# Reading a nanobody interface on FliS

Our target is FliS, a flagellar secretion chaperone from Bacillota: MNAFTTADVYKNQQVLTAPPEQLTLMLYNGAIRFINECIHAINEGKVEKAHNANIRTQQIISELMTTLDMQYDISKNLMALYDYIQYRLQMGNVKKDVAQMEEAKGLVTELRDTWLQAMKLARKERGADASDQAYARQRHG

Our starting binder is this nanobody: QLQLVESGGGLVQAGGSMRLSCAASRNIDSLVMGWHRQAPGKQRELVAKIVVDILTYADSVKGRFTISRDNTKNTVYLQMNSLKVEDTAVYYCAAYDFEERQEYWGQGTQVTVSS

Folding the sequences together gives this model.
Amino acid sequence: MNAFTTADVYKNQQVLTAPPEQLTLMLYNGAIRFINECIHAINEGKVEKAHNANIRTQQIISELMTTLDMQYDISKNLMALYDYIQYRLQMGNVKKDVAQMEEAKGLVTELRDTWLQAMKLARKERGADASDQAYARQRHG
Amino acid sequence: QLQLVESGGGLVQAGGSMRLSCAASRNIDSLVMGWHRQAPGKQRELVAKIVVDILTYADSVKGRFTISRDNTKNTVYLQMNSLKVEDTAVYYCAAYDFEERQEYWGQGTQVTVSS
Repeated sequence: MNAFTTADVYKNQQVLTAPPEQLTLMLYNGAIRFINECIHAINEGKVEKAHNANIRTQQIISELMTTLDMQYDISKNLMALYDYIQYRLQMGNVKKDVAQMEEAKGLVTELRDTWLQAMKLARKERGADASDQAYARQRHG
Repeated sequence: QLQLVESGGGLVQAGGSMRLSCAASRNIDSLVMGWHRQAPGKQRELVAKIVVDILTYADSVKGRFTISRDNTKNTVYLQMNSLKVEDTAVYYCAAYDFEERQEYWGQGTQVTVSS
């Protein structure tokens, strides 16, 4: 387990105190930012920077995975998606392969956009269970 | 462990249609399934993929190609419409099994689009 920097500790404290649906959104946005940093670093030939950004992304995906309640069917689908994203990130890191990083980014972006739409609908309904209902409504295919 | 066999390739005129099939040797319910292609002298590229319920397409094939699956036949399909000469390639079926964390590839089927 990698140690967090001081900045990471402050971000974790802020994230831990945010409402659950806001926490998930912050994690998706963070993952997308680090994937973009990784892609940029690969294209510049900055291997260590690319590696570090990729590891940060994988840590975020792992956090998303640990937050899942596996009693719900929708969590099984999310777990499968996160596992696949993790695999693409790992292989993209080993091969410094922008195409695999772009695939991972596309999937995270789809999840983030669906989550945003679900949060918007849940606020309109004012329900305490918004995040569970929201995910159930965000499926595209 | 997992065998993937592509079929349906061949010669077709530009503007035509073709359907590729990929038969898997076991149940595909929990697999990520997709198609890649490799044109002569080029790197293999993703064409289309089903990740759980998310369908992904390369920009070059959007609106022309459709990926689908029939879990009762353990088969994934690629419907290719409005074919262009630049679609000429060997098409490979690929699967990812997240329980094993393993990728599997078929041997490929040639698609040739003539003008």

The site is a helical surface of FliS, where Leu81, Tyr84, Tyr87 and Leu107 lie among charged residues such as Asp83, Arg88 and Glu103. Numbering runs sequentially along each chain, with no antibody scheme, and the binder has its own Glu103.

Every structure and outcome here is computed rather than measured, so real binding may differ. We build each mutant on the running best, beginning with the starting binder.

## 1. p.Asp53Ala and p.Arg101Asn

Binder Asp53, in CDR2, has no steady partner, while Arg101, in CDR3, forms a salt bridge with target Asp83 and a hydrogen bond to Gln90. What these changes do, basically, is sharply reduce predicted binding. No reliable pose emerges. Losing the arginine's bonds is a plausible cause, but we can't separate the changes.

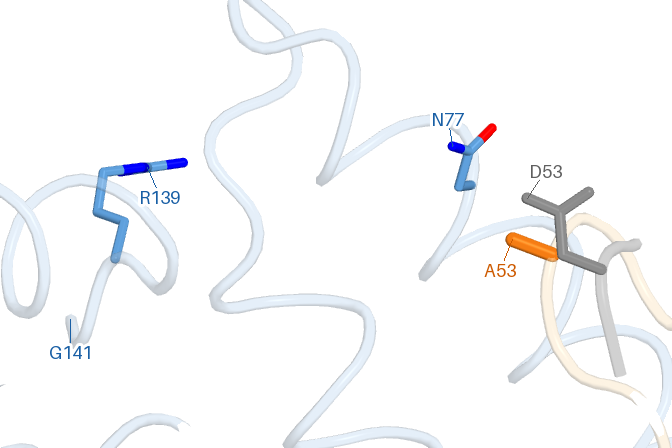
Here is p.Asp53Ala near target Asn77, with the old side chain gray, the new one orange and target residues blue. Each close-up shows one of several predicted models, with close polar atoms joined by dashes; the discussion ignores those that don't recur across predictions.

## 2. p.Tyr96Ile and p.Glu103Tyr

In CDR3, Tyr96 hydrogen-bonds to target Asp83 and lies against Tyr84 and Tyr87; binder Glu103 touches target Tyr87 and pairs with Arg88. The predicted effect on binding, judged against the running best, is a reduction. The binder's placement is uncertain, so the lost charge pair is only a suspect.

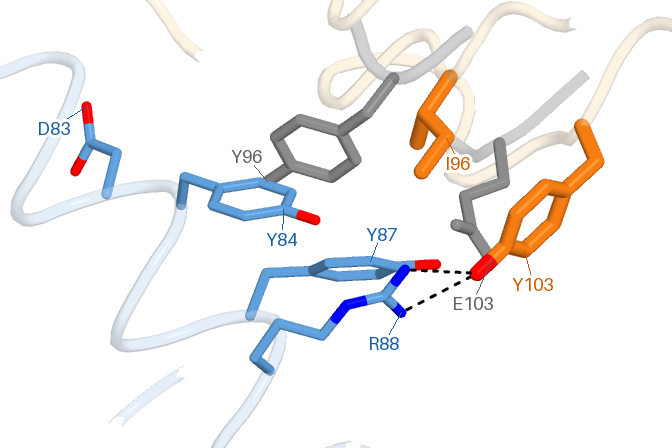
We see p.Tyr96Ile and p.Glu103Tyr with target Asp83, Tyr84, Tyr87 and Arg88.

## 3. p.Glu103Arg

Now we reverse the charge of binder Glu103, the partner of target Arg88. We classify this mutant as affinity-reducing in the prediction. There is no dependable pose, but both replacements here remove an acid, suggesting that the salt bridge matters.

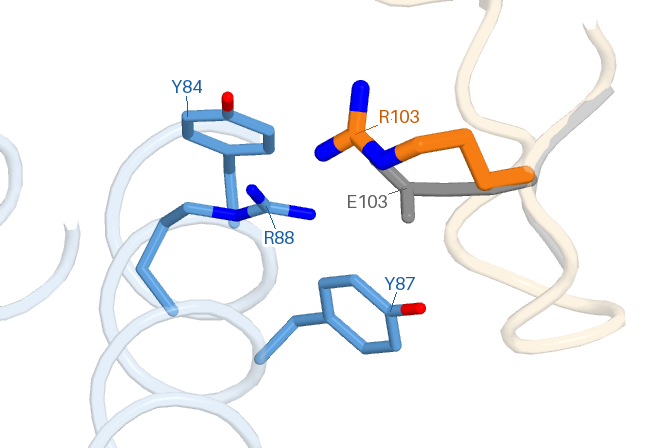
The p.Glu103Arg mutant is laid onto the earlier pose, beside target Tyr87 and Arg88.

## 4. p.Tyr96Asn

Binder Tyr96 trades its ring, which contacts target Asp83, Tyr84 and Tyr87, for a small amide. Against the target, this variant is predicted to perform better than the running best, and we carry it forward.

Asn96 only grazes target Tyr87 and Arg88. However, binder Phe98 and Arg101 now settle against target Tyr87, while Phe98 leaves target Ala80 and binder Glu103 loses its packing with that tyrosine. Removing the ring may let CDR3 rearrange.

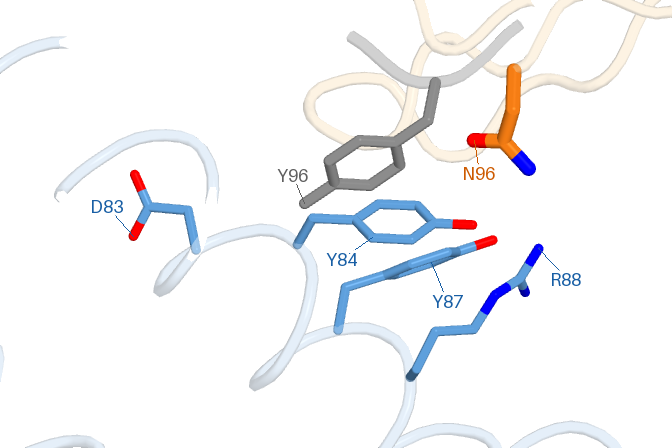
Target Asp83, Tyr84, Tyr87 and Arg88 appear around p.Tyr96Asn.

## 5. p.Ile54Tyr

Over in CDR2, Ile54 nestles among target Leu81, Leu107, Glu110 and Leu111. What tyrosine does, basically, is cut predicted binding severely. We get no trustworthy pose; probably this leucine-rich patch can't accommodate a long, rigid ring.

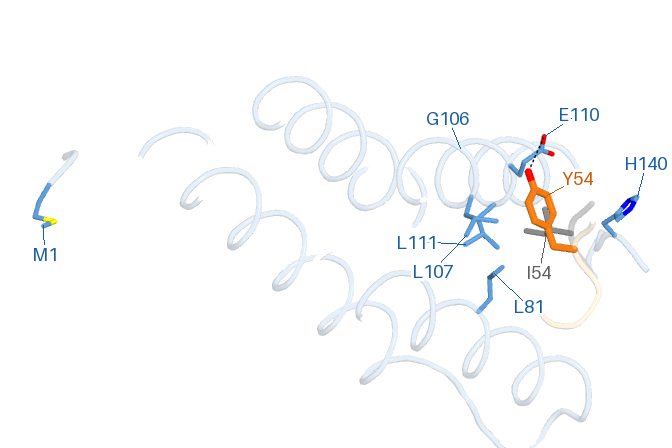
Here is p.Ile54Tyr with target Leu81, Leu107, Glu110 and Leu111.

## 6. p.Phe98Arg and p.Arg101Thr

In CDR3, Phe98 rests on target Asp83, Tyr84 and Tyr87, and binder Arg101 contacts target Tyr87 and Gln90. Judged against the running best, the expected effect is weaker binding. Arg98 retains only target Tyr84, and Thr101 just brushes target Tyr87. Thinner contact at either position could be responsible.

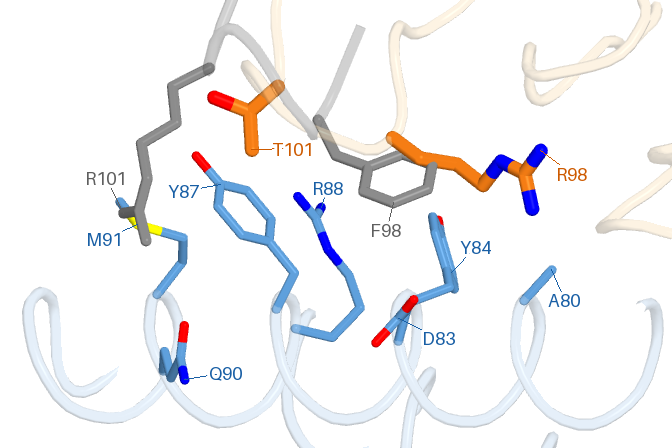
We see p.Phe98Arg and p.Arg101Thr with target Asp83, Tyr84, Tyr87 and Gln90.

## 7. p.Val52Thr and p.Ile54Asn

Both changes make CDR2 more polar. Val52 touches target Asn77, Ala80 and Leu81, and binder Ile54 covers the target's leucine patch. The computed classification is strongly affinity-reducing. The binder has no convincing placement, perhaps because polar groups must shed water to sit against leucines that offer no hydrogen bonds in return.

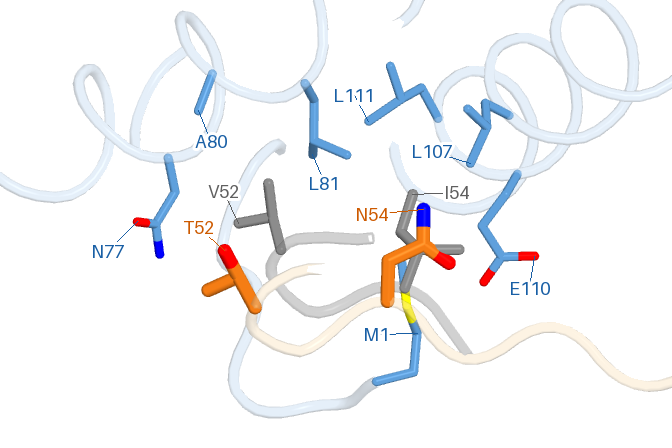
The p.Val52Thr and p.Ile54Asn mutant is overlaid on the earlier pose, with target Ala80, Leu81, Leu107 and Leu111.

## 8. p.Asp53Thr

Binder Asp53, in CDR2, now skims target Phe4 and Asn77. The threonine variant is predicted to outperform the running best, so we keep it. Thr53 sits properly against target Asn77; a small, neutral side chain is probably easier to tuck in than a carboxylate.

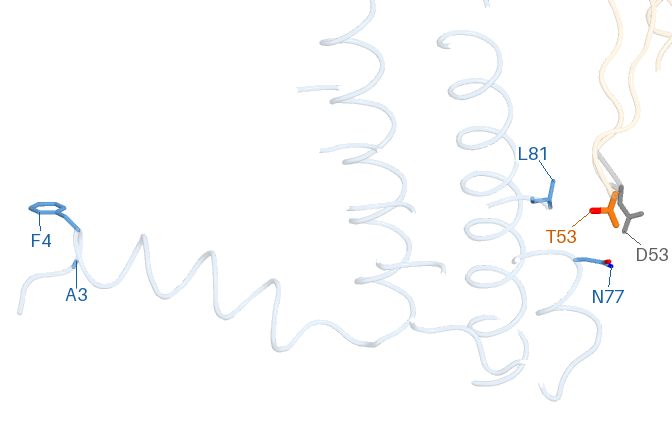
Target Phe4, Asn77 and Leu81 appear around p.Asp53Thr.

## 9. p.Val51Tyr

Val51, also in CDR2, fits against target Tyr84 and Leu107. Basically, this change greatly weakens modelled binding. Without a reliable pose, we can only infer that the space suits valine and is too tight for a ring.

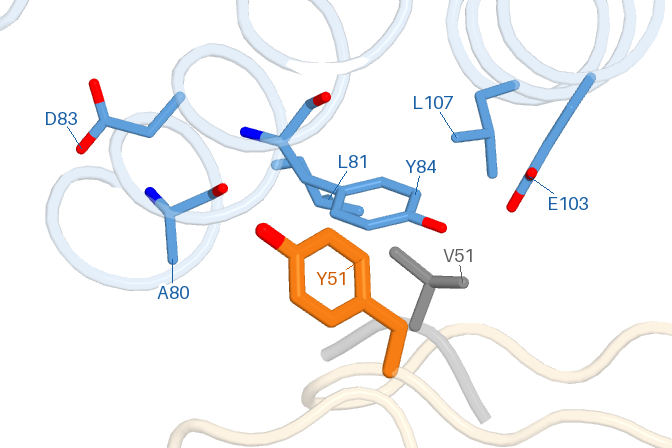
The p.Val51Tyr mutant is placed on the earlier pose, near target Tyr84 and Leu107.

## 10. p.Thr53Tyr and p.Asn96Leu

Binder Thr53 leans on target Asn77, while binder Asn96 lightly touches target Tyr87 and Arg88. The effect on predicted binding, relative to the running best, is a reduction.

Tyr53 adds target Leu81, Leu96 makes only glancing contacts, and binder Lys49 gains a hydrogen bond to target Tyr84. But binder Val51, Ile54 and Arg101 lose target Leu107, Leu111 and Gln90, respectively. Added bulk may be nudging the loops out of place.

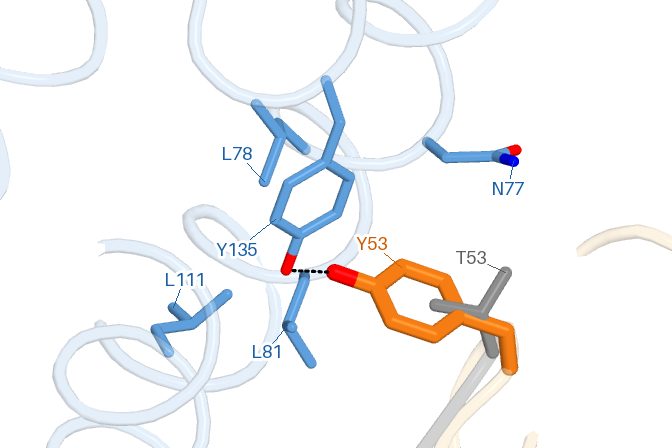
Here is p.Thr53Tyr with target Asn77, Leu81 and Leu111.

## 11. p.Thr56Leu and p.Phe98Tyr

Thr56, in CDR2, has no consistent contact; Phe98, in CDR3, lies across target Asp83, Tyr84 and Tyr87. This mutant's predicted class is affinity-enhancing, and both changes go forward.

Leu56 reaches target Glu103 and Leu107, while binder Tyr98 keeps the old ring's partners. Binder Lys49 also gains packing with target Glu103 and a hydrogen bond to Tyr84. Wider hydrophobic coverage is a reasonable explanation, though neither change is tested alone.

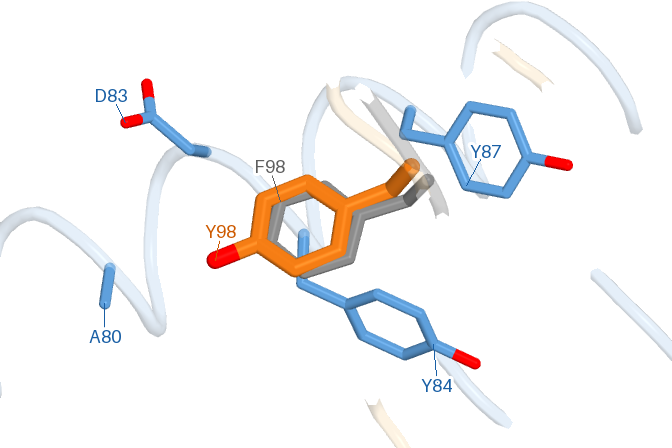
We see p.Phe98Tyr with target Asp83, Tyr84 and Tyr87.

## 12. p.Val51Leu and p.Tyr98Arg

Binder Val51 meets target Tyr84 and Leu107, and binder Tyr98 meets target Asp83, Tyr84 and Tyr87. Against the target, this variant is expected to perform far worse than the running best. Its pose is unresolved, so contacts can't tell us which change is responsible.

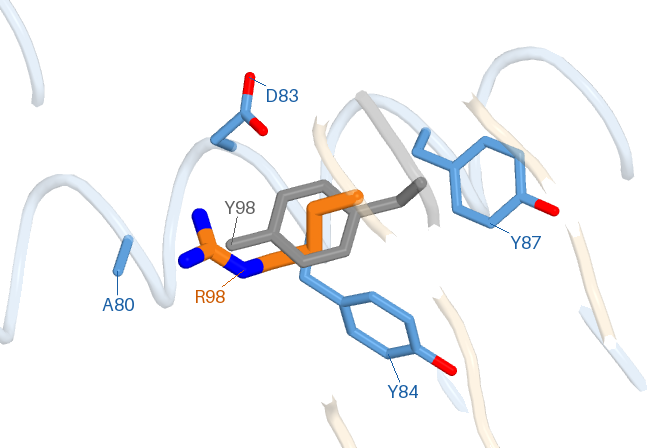
Target Ala80, Asp83, Tyr84 and Tyr87 appear around p.Tyr98Arg.

## 13. p.Tyr98Arg

Now take the arginine alone, replacing that same ring over target Asp83, Tyr84 and Tyr87. What it does, basically, is leave predicted binding about where it was, and we keep Tyr98.

Arg98 holds on to target Tyr84 and forms a salt bridge with Asp83, perhaps offsetting lost packing, including that between binder Leu56 and target Glu103. This points to p.Val51Leu as the main liability in the previous mutant.

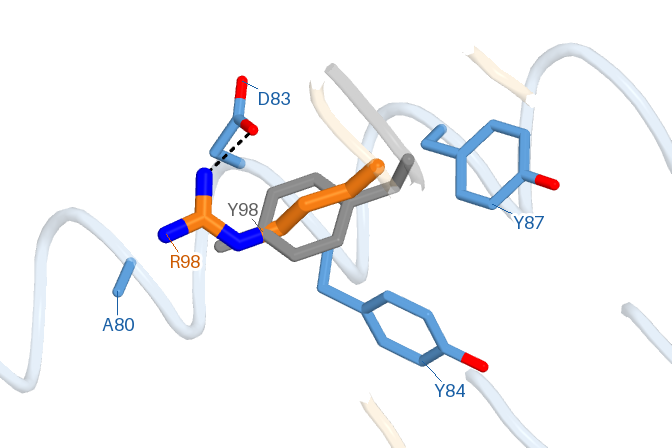
Here is p.Tyr98Arg with target Asp83, Tyr84 and Tyr87.

## 14. p.Val32Ile and p.Val51Trp

Val32, in CDR1, and Val51, in CDR2, both touch target Tyr84, and the latter also meets target Leu107. The computed effect on binding, against the running best, is a large reduction. No credible pose results. Crowding at position 51 would fit all three larger replacements there, although Ile32 may contribute.

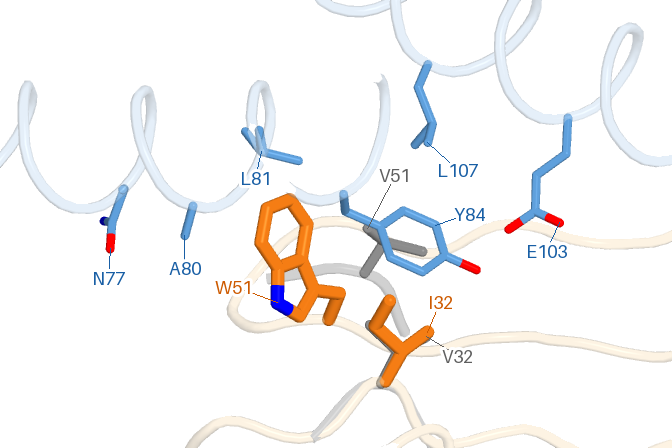
The p.Val32Ile and p.Val51Trp mutant is superimposed on the earlier pose, with target Leu81, Tyr84 and Leu107.

## 15. p.Tyr98Ile and p.Glu103Asp

Back in CDR3, Tyr98 covers target Asp83, Tyr84 and Tyr87, while binder Glu103 now scarcely reaches target Arg88. The prediction classifies this mutant as affinity-enhancing, and it becomes the running best.

Ile98 fits against target Ala80, Asp83 and Tyr84. Binder Asp103 forms a salt bridge with target Arg88, and both touches and hydrogen-bonds to Tyr87. That tyrosine gains a backbone hydrogen bond with binder Arg101 and loses its hydrogen bond with binder Asn96, which picks up target Tyr84. Binder Leu56 leaves target Glu103. Together, the smaller side chains may seat CDR3 more snugly.

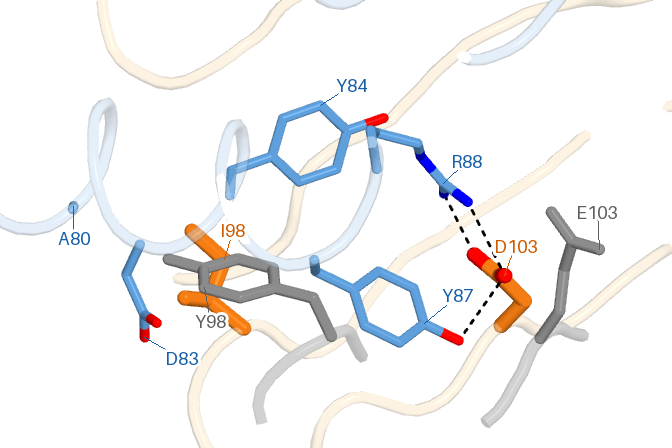
We see p.Tyr98Ile and p.Glu103Asp with target Ala80, Asp83, Tyr84, Tyr87 and Arg88.

## 16. p.Gln102Val

Gln102, in CDR3, makes only faint contact with target Tyr87. The valine variant is predicted to perform about on par with the running best, so glutamine stays. Valine's contact is just as faint, suggesting that this side chain contributes little.

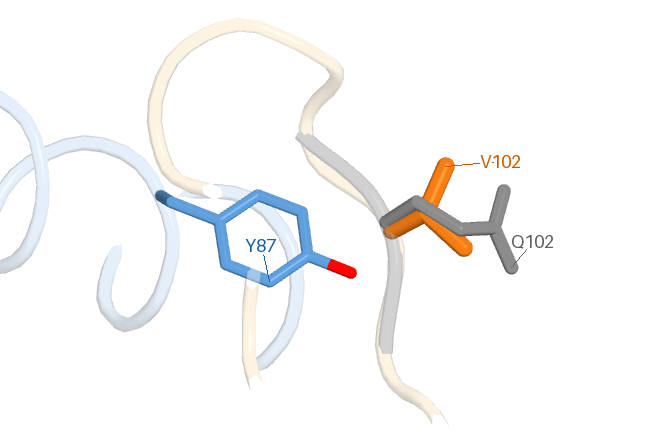
Here is p.Gln102Val beside target Tyr87.

## What FliS wants from a binder

The overall best is mutant 15, carrying p.Asp53Thr, p.Thr56Leu, p.Tyr96Asn, p.Phe98Ile and p.Glu103Asp. Its predicted binding is far better than the starting binder's, and its interface is modelled with confidence.

Here is its sequence: QLQLVESGGGLVQAGGSMRLSCAASRNIDSLVMGWHRQAPGKQRELVAKIVVTILLYADSVKGRFTISRDNTKNTVYLQMNSLKVEDTAVYYCAANDIEERQDYWGQGTQVTVSS

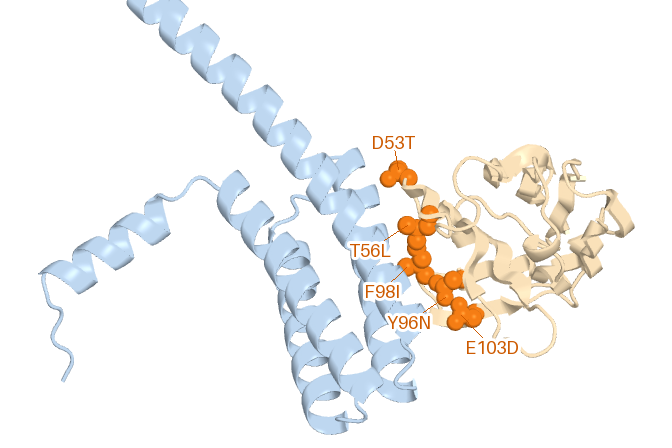
The whole final complex shows FliS in pale blue and the binder in pale orange, with side chains that differ from the start as orange spheres.

The predictions favor a compact, aliphatic CDR2 over the target's leucines: Val51, Val52 and Ile54, with Leu56 extending the patch and a small, neutral Thr53 beside target Asn77. Binder Val32 and Lys49 both meet target Tyr84, and the lysine pairs with target Glu103.

In CDR3, they favor asparagine over tyrosine at 96, and an acid at 103 facing target Arg88. The best design keeps binder Arg101 engaged with target Asp83, Tyr87 and Gln90. Binder position 98 is more permissive, with every residue tried there able to reach target Tyr84.

What they chiefly advise against is extra bulk at binder position 51, a ring at 54, or polar residues at 52 and 54 together. Mutants that give up the binder's Arg101 or its acid at 103 are also predicted to bind less well, though the arginine is never changed alone.